# Reading an Antibody Interface, One Mutation at a Time

Our target is the DUF4219 domain-containing protein from Obtectomera, and the binder is an antibody Fv.

Target sequence: MASSIKIDRLTGDNYDTWKINMRAILIKDDLWEYVSGALPKPQLSDSKYADWIKMDRKAESDLLLSISPSELAALVGWS

Starting binder, with heavy-chain residues marked H:, light-chain residues marked L:, and each chain numbered sequentially: VH: QVQLEQSGAEVKKPGSSVKVSCKASGPSSDDYWISWVRQAPGQGLEWMGRIDPDDGATNYAQKFQGRVTFTADKSTATSYMELRSLKSEDTAVYYCARNLRELFLSRMDVWGLGTTVTVSS VL: DIVMTQSPLSLPVIPGEPASISCRSSQSLQRFGTINFLDWYLQKPGQSPQLLIYLASNRASGVPDRFSGSGSGTDFTLTISRVEAEDVGVYYCLQDDIRTLLTFGGGTKLEIK

Structure prediction before any mutation:
């Protein structure tokens, strides 16, 4: 289920604020560990594989609702 | 600019342990993991795993599960890699690298100079 | 783990000629429609590795524009348009999606004929 909380879409001027808010939404939905690398993808044979895939898809959906793939690629230039 | 300083070379006997340090210095507001990468003589690079120096969370490559432990001391900006039950095939240069993180984007943009660990009887 | 396979293992080149290095992954590295989680690193003799290319095609700071990356999904290429003597070393690809455990390719040694 998608989060009921909305944040401003990512723009060239709001990245720092957007990042904080996006992280907060992912933490609220118990998804941050899947995005951050804290809970990496298990092997296909692992009993947790199906659950991991489900949570990863939820996290991707939250991200895509607030940022396009082209905007995400542009983040590389901000570091 | 961020720099990573690693501890000096080590000579170890089989069955012992080694602990390599990696101290981050210089200004940085960036979010990152510390990755550990090793290279045996004449061989390629092998990612061993990573640690989040802020909260100590770790991920280990399967090959090293159970033999390696990463720790971090946030107050000194120093991360550690300990490899146990050393064998001659653990002879390698051990690198730490800043694995820069932007959400789920990452890259190893700053590398230490490496620490040579020699395991011989 | 995602297996990364590089070819060739060794690539002798005459200075001034182009060079091309291939990297293939056992799983697609493409996510979000267009983003490929593949880096290229160069290790010059006696040095630590250095980042050349990230996200398949973006040059890292200070990397000459004779280096370029291309490809998507499971097949990636690093191209050097005109090899210089300073380009010798071993080139590694890395899949770097932090949601996974990272893996390097086996390396390609570029050397002067």
């Amino acid at each position: 289920m998608a989060s009921s909380i909305k944040i401003d879409r990512l723009t060239g001027d709001n990245y720092d604020t957007w990042k904080i808010n996006m992280r907060a939404i992912l933490i609220k939905d118990d998804l941050w560990e899947y995005v951050s690398g804290a809970l990496p993808k298990p092997q296909l044979s692992d009993s947790k594989y199906a659950d991991w895939i489900k949570m990863d898809r939820k996290a991707e959906s939250d991200l895509l609702l607030s940022i396009s793939p082209s905007e995400l690629a542009a983040l590389v230039g901000w570091s | 600019q961020v720099q990573l300083e690693q501890s000096g070379a080590e000579v170890k006997k089989p069955g012992s342990s080694v602990k390599v340090s990696c101290k981050a210095s210089g200004p940085s507001s960036d979010d990152y993991w510390i990755s550990w990468v090793r290279q045996a003589p004449g061989q390629g690079l092998e990612w061993m795993g990573r640690i989040d120096p802020d909260d100590g969370a770790t991920n280990y490559a399967q090959k090293f599960q159970g033999r390696v432990t990463f720790t971090a001391d946030k107050s000194t900006a120093t991360s550690y890699m300990e490899l146990r039950s050393l064998k001659s095939e653990d002879t390698a240069v051990y690198y730490c690298a800043r694995n820069l993180r932007e959400l789920f984007l990452s890259r190893m943009d700053v590398w230490g100079l490496g620490t040579t660990v020699t395991v011989s009887s | 783990d995602i297996v990364m396979t590089q070819s060739p293992l060794s690539l002798p080149v005459i200075p001034g000629e182009p060079a091309s290095i291939s990297c293939r992954s056992s799983q697609s590295l493409q996510r979000f429609g267009t983003i490929n989680f593949l880096d290229w690193y160069l290790q010059k003799p006696g040095q630590s590795p250095q980042l050349l290319i990230y996200l398949a095609s973006n040059r890292a700071s200070g990397v000459p524009d004779r280096f370029s990356g291309s490809g998507s999904g499971t097949d990636f290429t690093l191209t050097i348009s005109r090899v210089e003597a300073e380009d010798v070393g071993v080139y590694y690809c890395l899949q770097d999606d932090i949601r996974t455990l990272l893996t390097f390719g086996g390396g390609t040694k570029l050397e002067i004929k």

Every structure and every outcome in this talk is computed by a model, and none has been tested at the bench.

## Step 1: L:Ile35Thr

For L:Ile35Thr, binding to the target is predicted to be steady, so the working design stays as it is. L:Ile35 sits in CDR-L1, where it rests against target residues Leu72 and Ala73. Threonine is smaller and carries a hydroxyl, and it keeps only a light touch on Leu72. Elsewhere, H:Trp33 picks up a hydrogen bond to the backbone of target Ser36. Perhaps that gain offsets the thinner greasy contact.

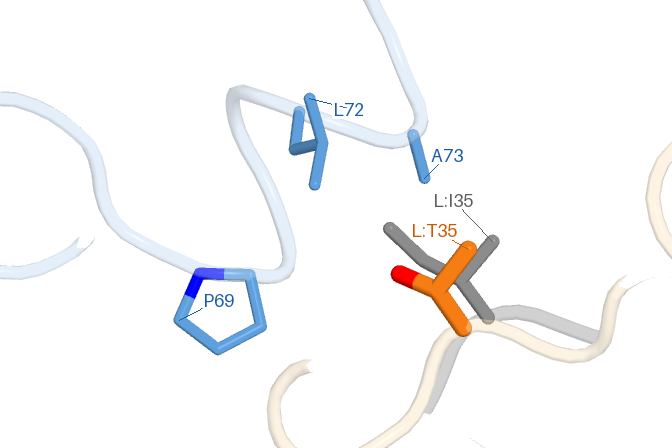
L:Ile35Thr with target residues Pro69, Leu72 and Ala73; the old side chain is gray, the new one orange and the target's residues blue. Dashes in these pictures mark polar contacts in a single prediction; a bond that most other predictions lack is treated as absent in the text.

## Step 2: L:Ile35Met

Probably, L:Ile35Met leaves the binder holding the target just as tightly, by the model's estimate, and isoleucine stays. This is the same CDR-L1 position with a longer, more flexible side chain. Methionine still packs against target Leu72 but no longer against Ala73, and its neighbor L:Phe32 gives up its own contact with Leu72. One greasy side chain seems to stand in for another here, with little net change.

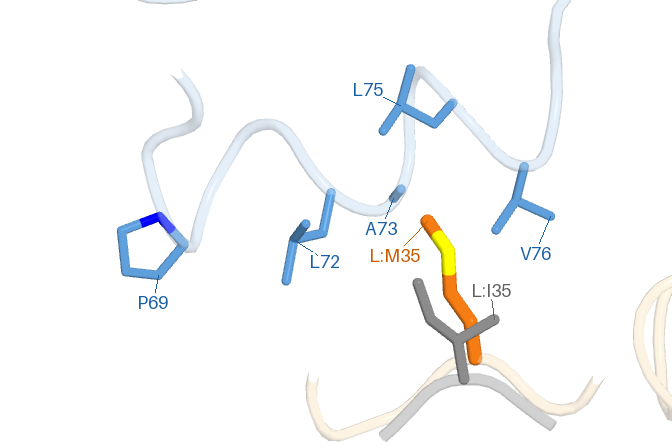
L:Ile35Met with target residues Pro69, Leu72, Ala73, Leu75 and Val76.

## Step 3: H:Leu105Tyr

In simulations of the complex, the H:Leu105Tyr variant is predicted to bind as favorably as the working design, which therefore stands. H:Leu105 is in CDR-H3 and only grazes target Leu72 and Leu75. Tyrosine swaps that faint contact for a hydrogen bond to target Ser79. It is large and partly greasy but also has a hydroxyl, which probably lets it trade one kind of contact for the other at no clear cost.

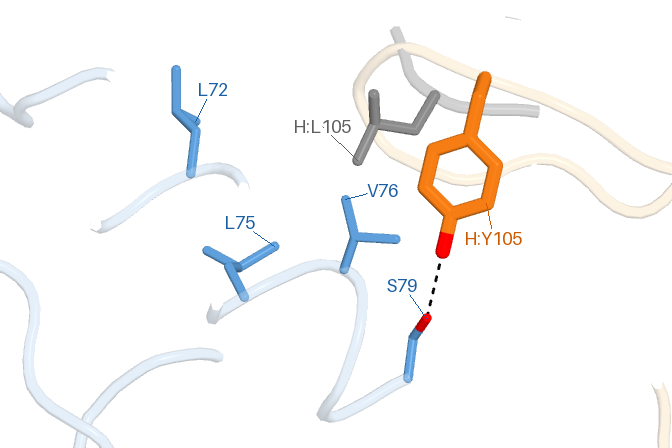
H:Leu105Tyr with target residues Leu72, Leu75, Val76 and Ser79.

## Step 4: L:Phe32Tyr

The L:Phe32Tyr variant is modelled to bind the target about as tightly as the working design, so phenylalanine remains. In CDR-L1, L:Phe32 lies against four target residues: Glu60, Leu64, Pro69 and Leu72. Tyrosine adds only a hydroxyl, yet of those four contacts just the one with Glu60 is left, and L:Ile35 also loses Ala73. The contacts suggest a weaker fit, but the predicted outcome does not follow them, and nothing in the model shows what makes up the difference.

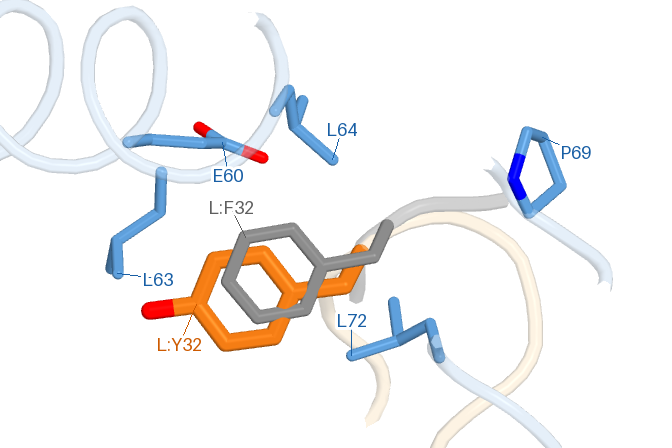
L:Phe32Tyr with target residues Glu60, Leu63, Leu64, Pro69 and Leu72.

## Step 5: L:Leu101Ile

For L:Leu101Ile, predicted binding is steady, and the working design keeps its leucine. L:Leu101 belongs to CDR-L3 and packs on target Pro40, in a loop. Isoleucine is just as greasy but shaped differently, and it only brushes that proline. Meanwhile H:Leu100 and H:Glu102 both gain contact with target Trp78. These new contacts may balance the loss.

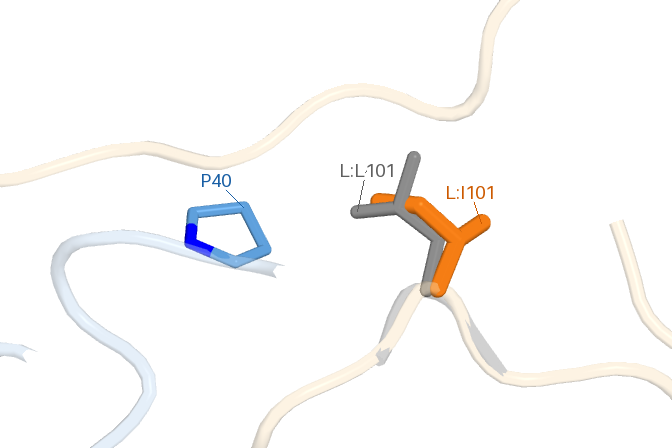
L:Leu101Ile with target residue Pro40.

## Step 6: H:Leu103Phe with L:Leu55Glu

Probably, H:Leu103Phe and L:Leu55Glu together leave the binder gripping the target just as tightly, as far as the model can tell, and neither is carried forward. In CDR-H3, H:Leu103 packs on target Trp18. Phenylalanine reaches much further, touching Trp18, Lys19, Met22, Leu26, Trp32, Val35 and Leu63. In CDR-L2, L:Leu55 packs on target Val76, and the charged glutamate makes no lasting contact at all.

It is tempting to say that a gain in one chain cancels a loss in the other. The two mutations arrive together, though, so that remains a guess.

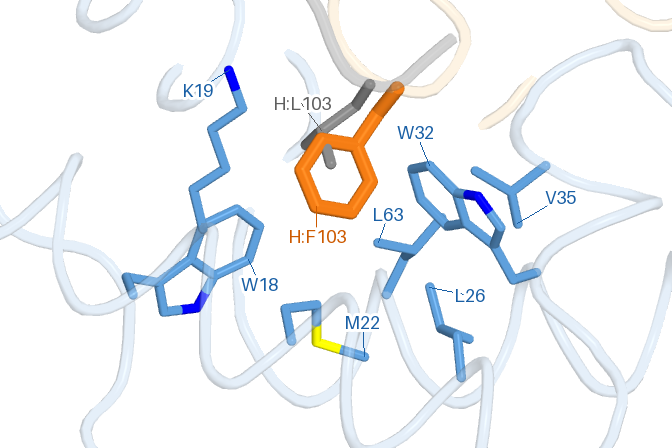
H:Leu103Phe with target residues Trp18, Lys19, Met22, Leu26, Trp32, Val35 and Leu63.

## Step 7: L:Ile35Val

In the simulated complex, the L:Ile35Val variant is expected to bind as favorably as the working design, which is unchanged. We are back at CDR-L1. Valine is slightly smaller than isoleucine; it keeps target Leu72 and lets go of Ala73, while L:Arg99 now packs on target Val35. The contact with Leu72 survives in some form with threonine, methionine and valine alike, which may be why this position is so forgiving.

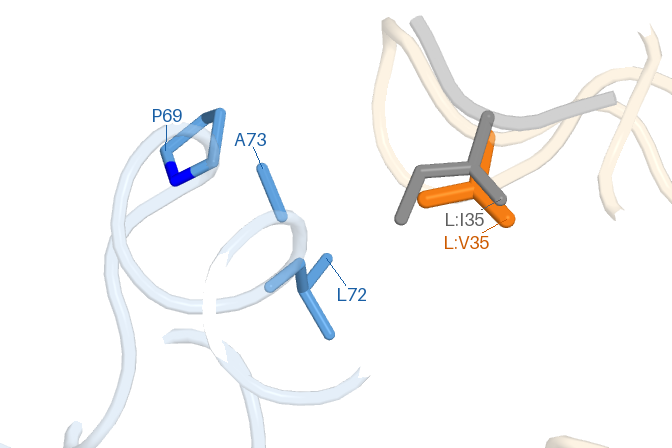
L:Ile35Val with target residues Pro69, Leu72 and Ala73.

## Step 8: H:Leu105Ala

The H:Leu105Ala variant is predicted to bind the target less tightly than the working design, so leucine is retained. Recall that this CDR-H3 leucine only skims target Leu72 and Leu75, and that tyrosine does no harm here. Alanine removes most of the side chain, and the model no longer settles on an arrangement it trusts, so there are no new contacts to read. Size appears to matter at this position, since the two bulky residues are tolerated and the small one is not.

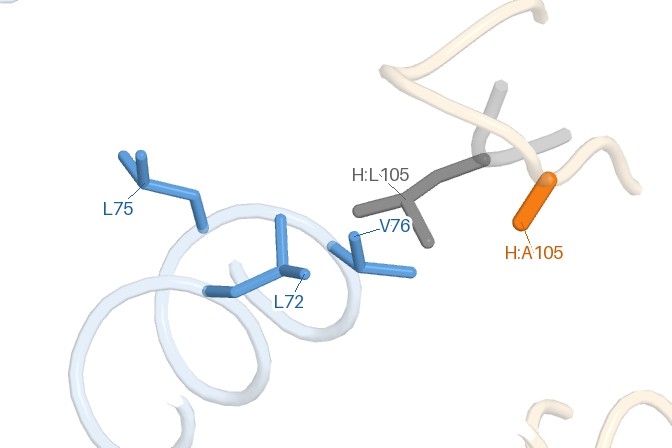
H:Leu105Ala with target residues Leu72, Leu75 and Val76.

## Step 9: L:Arg31Ser with L:Leu55Asp

For L:Arg31Ser combined with L:Leu55Asp, binding to the target is predicted to be steady, and both original residues stay. In CDR-L1, L:Arg31 forms salt bridges with target Asp56 and Glu60. Serine has no charge and manages one hydrogen bond to Glu60. In CDR-L2, aspartate keeps only a trace of L:Leu55's contact with target Val76.

L:Arg99 now forms a salt bridge with Glu60, so one arginine may be covering for the other. With two mutations at once, we can't say what each contributes.

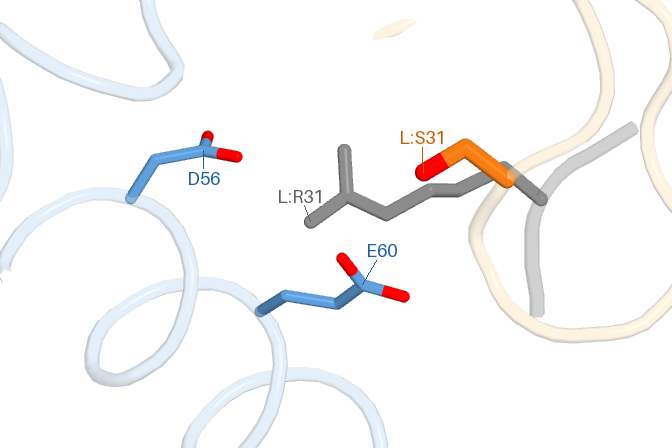
L:Arg31Ser with target residues Asp56 and Glu60.

## Step 10: L:Ile98Arg

Probably, L:Ile98Arg leaves the binder holding the target just as tightly, according to the model, and isoleucine stays in place. L:Ile98, in CDR-L3, makes only slight contact with target Val35, Ser36 and Gly37. Arginine packs on Ser36 and hydrogen-bonds to the backbone of Val35.

The whole pose shifts, however. H:Asp31 gains a salt bridge with target Arg23, while H:Arg101 ends up near that same arginine, like charge facing like. Several greasy contacts, including H:Phe104 on Val35, disappear. With so much moving, the steady result can't be pinned on the new side chain.

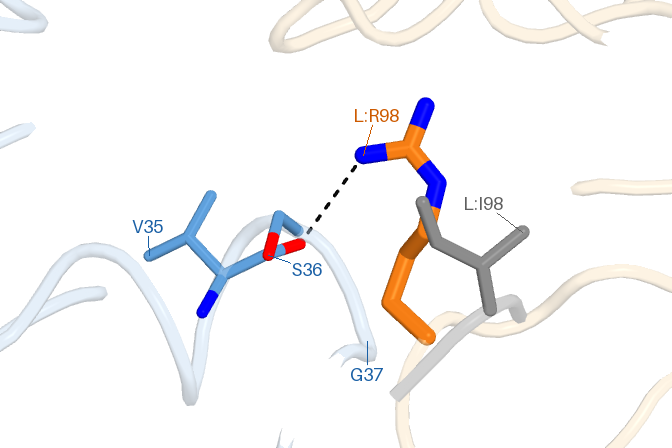
L:Ile98Arg with target residues Val35, Ser36 and Gly37.

## Step 11: H:Arg50Leu

In simulations of the complex, the H:Arg50Leu variant is predicted to bind less favorably than the working design, and arginine remains. From CDR-H2, the H:Arg50 side chain hydrogen-bonds to the backbone of target Gly37. Leucine is greasy and cannot make that bond. The model again finds no arrangement it can stand behind, so the likeliest reading, a lost polar anchor, is an inference from the old contact alone.

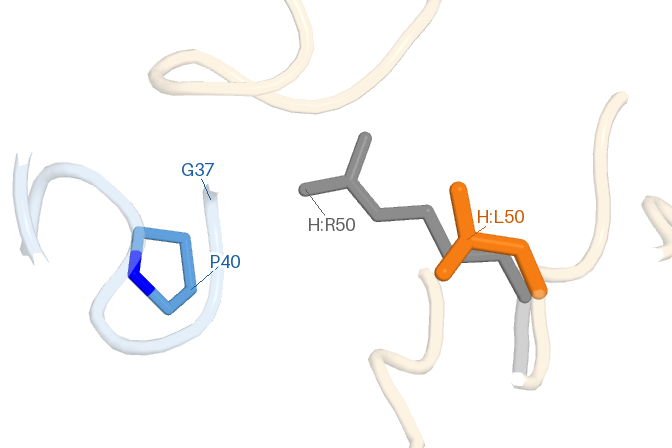
H:Arg50Leu with target residues Gly37 and Pro40.

## Step 12: L:Phe32Met

The L:Phe32Met variant is predicted to bind the target more tightly than the working design, and methionine is carried forward. This is the CDR-L1 position where tyrosine makes no difference. Methionine packs on target Glu60, Leu63, Leu64 and Leu72, and the residue's own backbone hydrogen-bonds to Glu60. Around it, L:Ile35 moves its contact from Ala73 to Val76, and L:Arg99 gains Val35. A flexible, non-aromatic greasy side chain may simply suit this leucine-rich patch better than a flat ring.

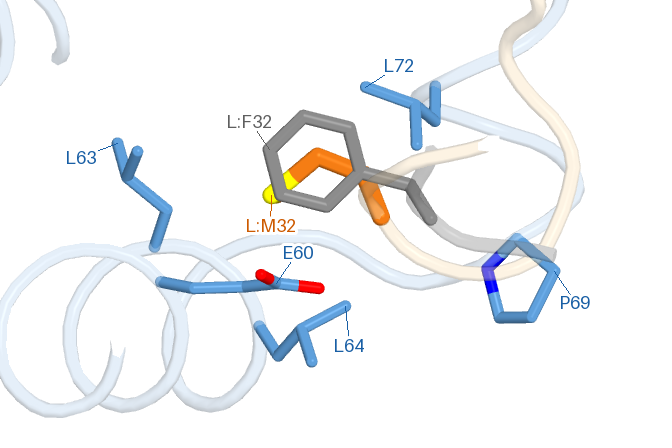
L:Phe32Met with target residues Glu60, Leu63, Leu64, Pro69 and Leu72.

## Step 13: H:Ala57Val

For H:Ala57Val, predicted binding to the target is higher, and valine joins the working design. In CDR-H2, H:Ala57 has no lasting contact with the target. Valine is a little larger and equally greasy, and it packs on target Ala38. That small nonpolar contact is the only change the model shows, so it is the natural candidate for the gain.

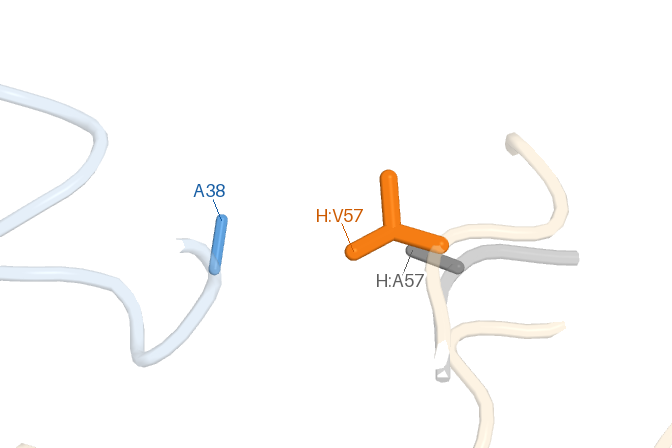
H:Ala57Val with target residue Ala38.

## Step 14: H:Trp33Lys with L:Asp96Asn

Probably, H:Trp33Lys and L:Asp96Asn together leave the binder holding the target more tightly, in the model's estimate, and both are carried forward. In the current working design, H:Trp33 in CDR-H1 packs on target Gly37 and Ala38, and its side chain hydrogen-bonds to the backbone of Ser36. Lysine keeps the hydrogen bond and gives up the packing. L:Asp96, in CDR-L3, has no lasting contact with the target either before or after the change.

On contacts alone, we would not expect an improvement. They don't explain this one, and the pair can't be split into separate credits.

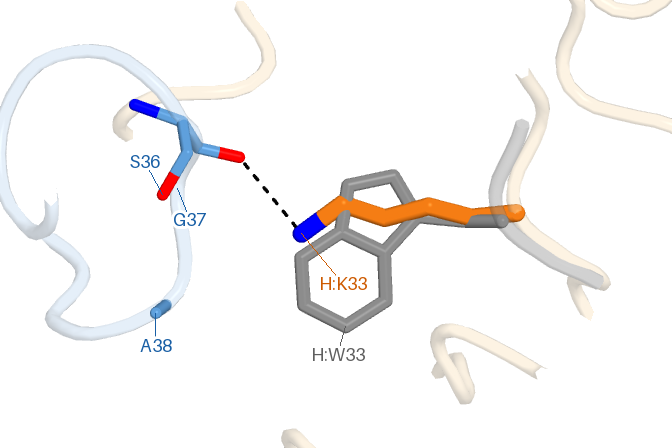
H:Trp33Lys with target residues Ser36, Gly37 and Ala38.

## Step 15: L:Ile98Asn

In simulations of the complex, the L:Ile98Asn variant is predicted to bind less favorably than the working design, so isoleucine stays. In CDR-L3, asparagine turns a light contact into hydrogen bonds to the backbone of target Val35 and Ser36. On paper that looks like progress. At the same time, H:Arg101 loses its own hydrogen bond to the backbone of Ser36, so the new polar contact may be displacing an older one.

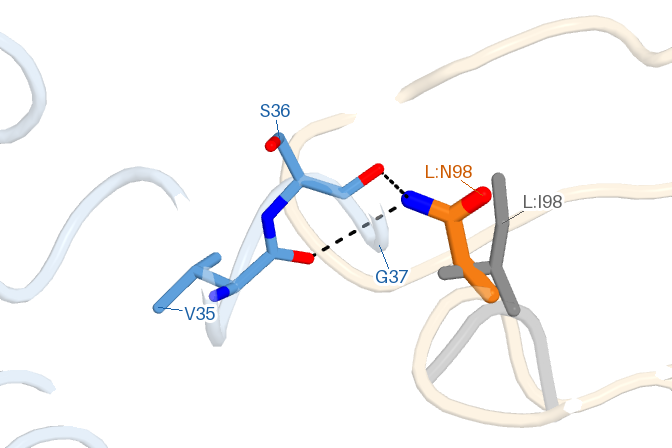
L:Ile98Asn with target residues Val35, Ser36 and Gly37.

## Step 16: H:Lys33Trp with L:Ile98Asn

The variant with H:Lys33Trp and L:Ile98Asn is predicted to bind the target less tightly than the working design, and neither mutation is kept. Tryptophan returns to CDR-H1 and packs on target Gly37, but lysine's hydrogen bond to the backbone of Ser36 is gone. H:Arg50 also loses its bond to the backbone of Gly37. L:Asn98 makes the same backbone hydrogen bonds as before. Since that mutation is already unfavorable by itself in step 15, this result says little about tryptophan.

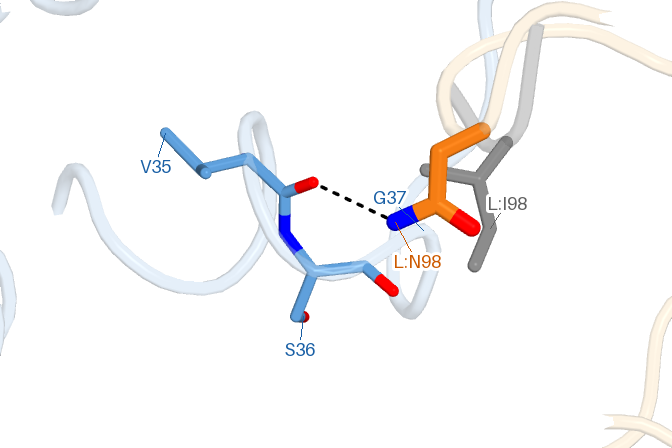
L:Ile98Asn, in the variant that also carries H:Lys33Trp, with target residues Val35, Ser36 and Gly37.

## Where we end up

The overall best is the working design from step 14, carrying L:Phe32Met, H:Ala57Val, H:Trp33Lys and L:Asp96Asn. It is predicted to bind far better than the starting binder, though the model is only moderately confident in its interface.

Final binder: VH: QVQLEQSGAEVKKPGSSVKVSCKASGPSSDDYKISWVRQAPGQGLEWMGRIDPDDGVTNYAQKFQGRVTFTADKSTATSYMELRSLKSEDTAVYYCARNLRELFLSRMDVWGLGTTVTVSS VL: DIVMTQSPLSLPVIPGEPASISCRSSQSLQRMGTINFLDWYLQKPGQSPQLLIYLASNRASGVPDRFSGSGSGTDFTLTISRVEAEDVGVYYCLQNDIRTLLTFGGGTKLEIK

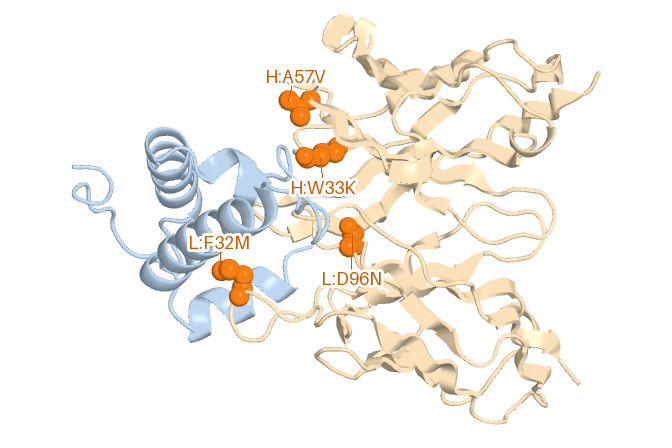
The whole final complex, with the target in pale blue, the binder in pale orange, and the side chains that differ from the start as orange spheres.

## What this target wants from a binder

The predictions favor matching two surfaces. The first is the target's greasy helical patch around Leu63, Leu64, Leu72 and Val76. At L:32, they favor flexible methionine over phenylalanine, with tyrosine no better than phenylalanine. L:35 accepts isoleucine, valine, methionine or threonine. H:105 needs bulk, as leucine or tyrosine, and alanine is best avoided.

The second is the loop from Gly37 to Lys41 and the neighboring Ser36, where exposed backbone calls for polar side chains. H:Arg50 looks important, and a greasy replacement is disfavored. Close by, a small greasy residue at H:57 helps against Ala38. At L:98, isoleucine is safer than asparagine, while arginine is neutral in the earlier background. Extra hydrogen bonds, then, don't guarantee a better prediction.

Some lessons stay open. Lysine at H:33 is favored only together with L:Asp96Asn. H:103, L:31 and L:55 change only in pairs, so their steady results don't show that any of them is dispensable. And H:Glu102, modelled with a salt bridge to target Lys19, is never varied, so its importance is still only a reasonable guess.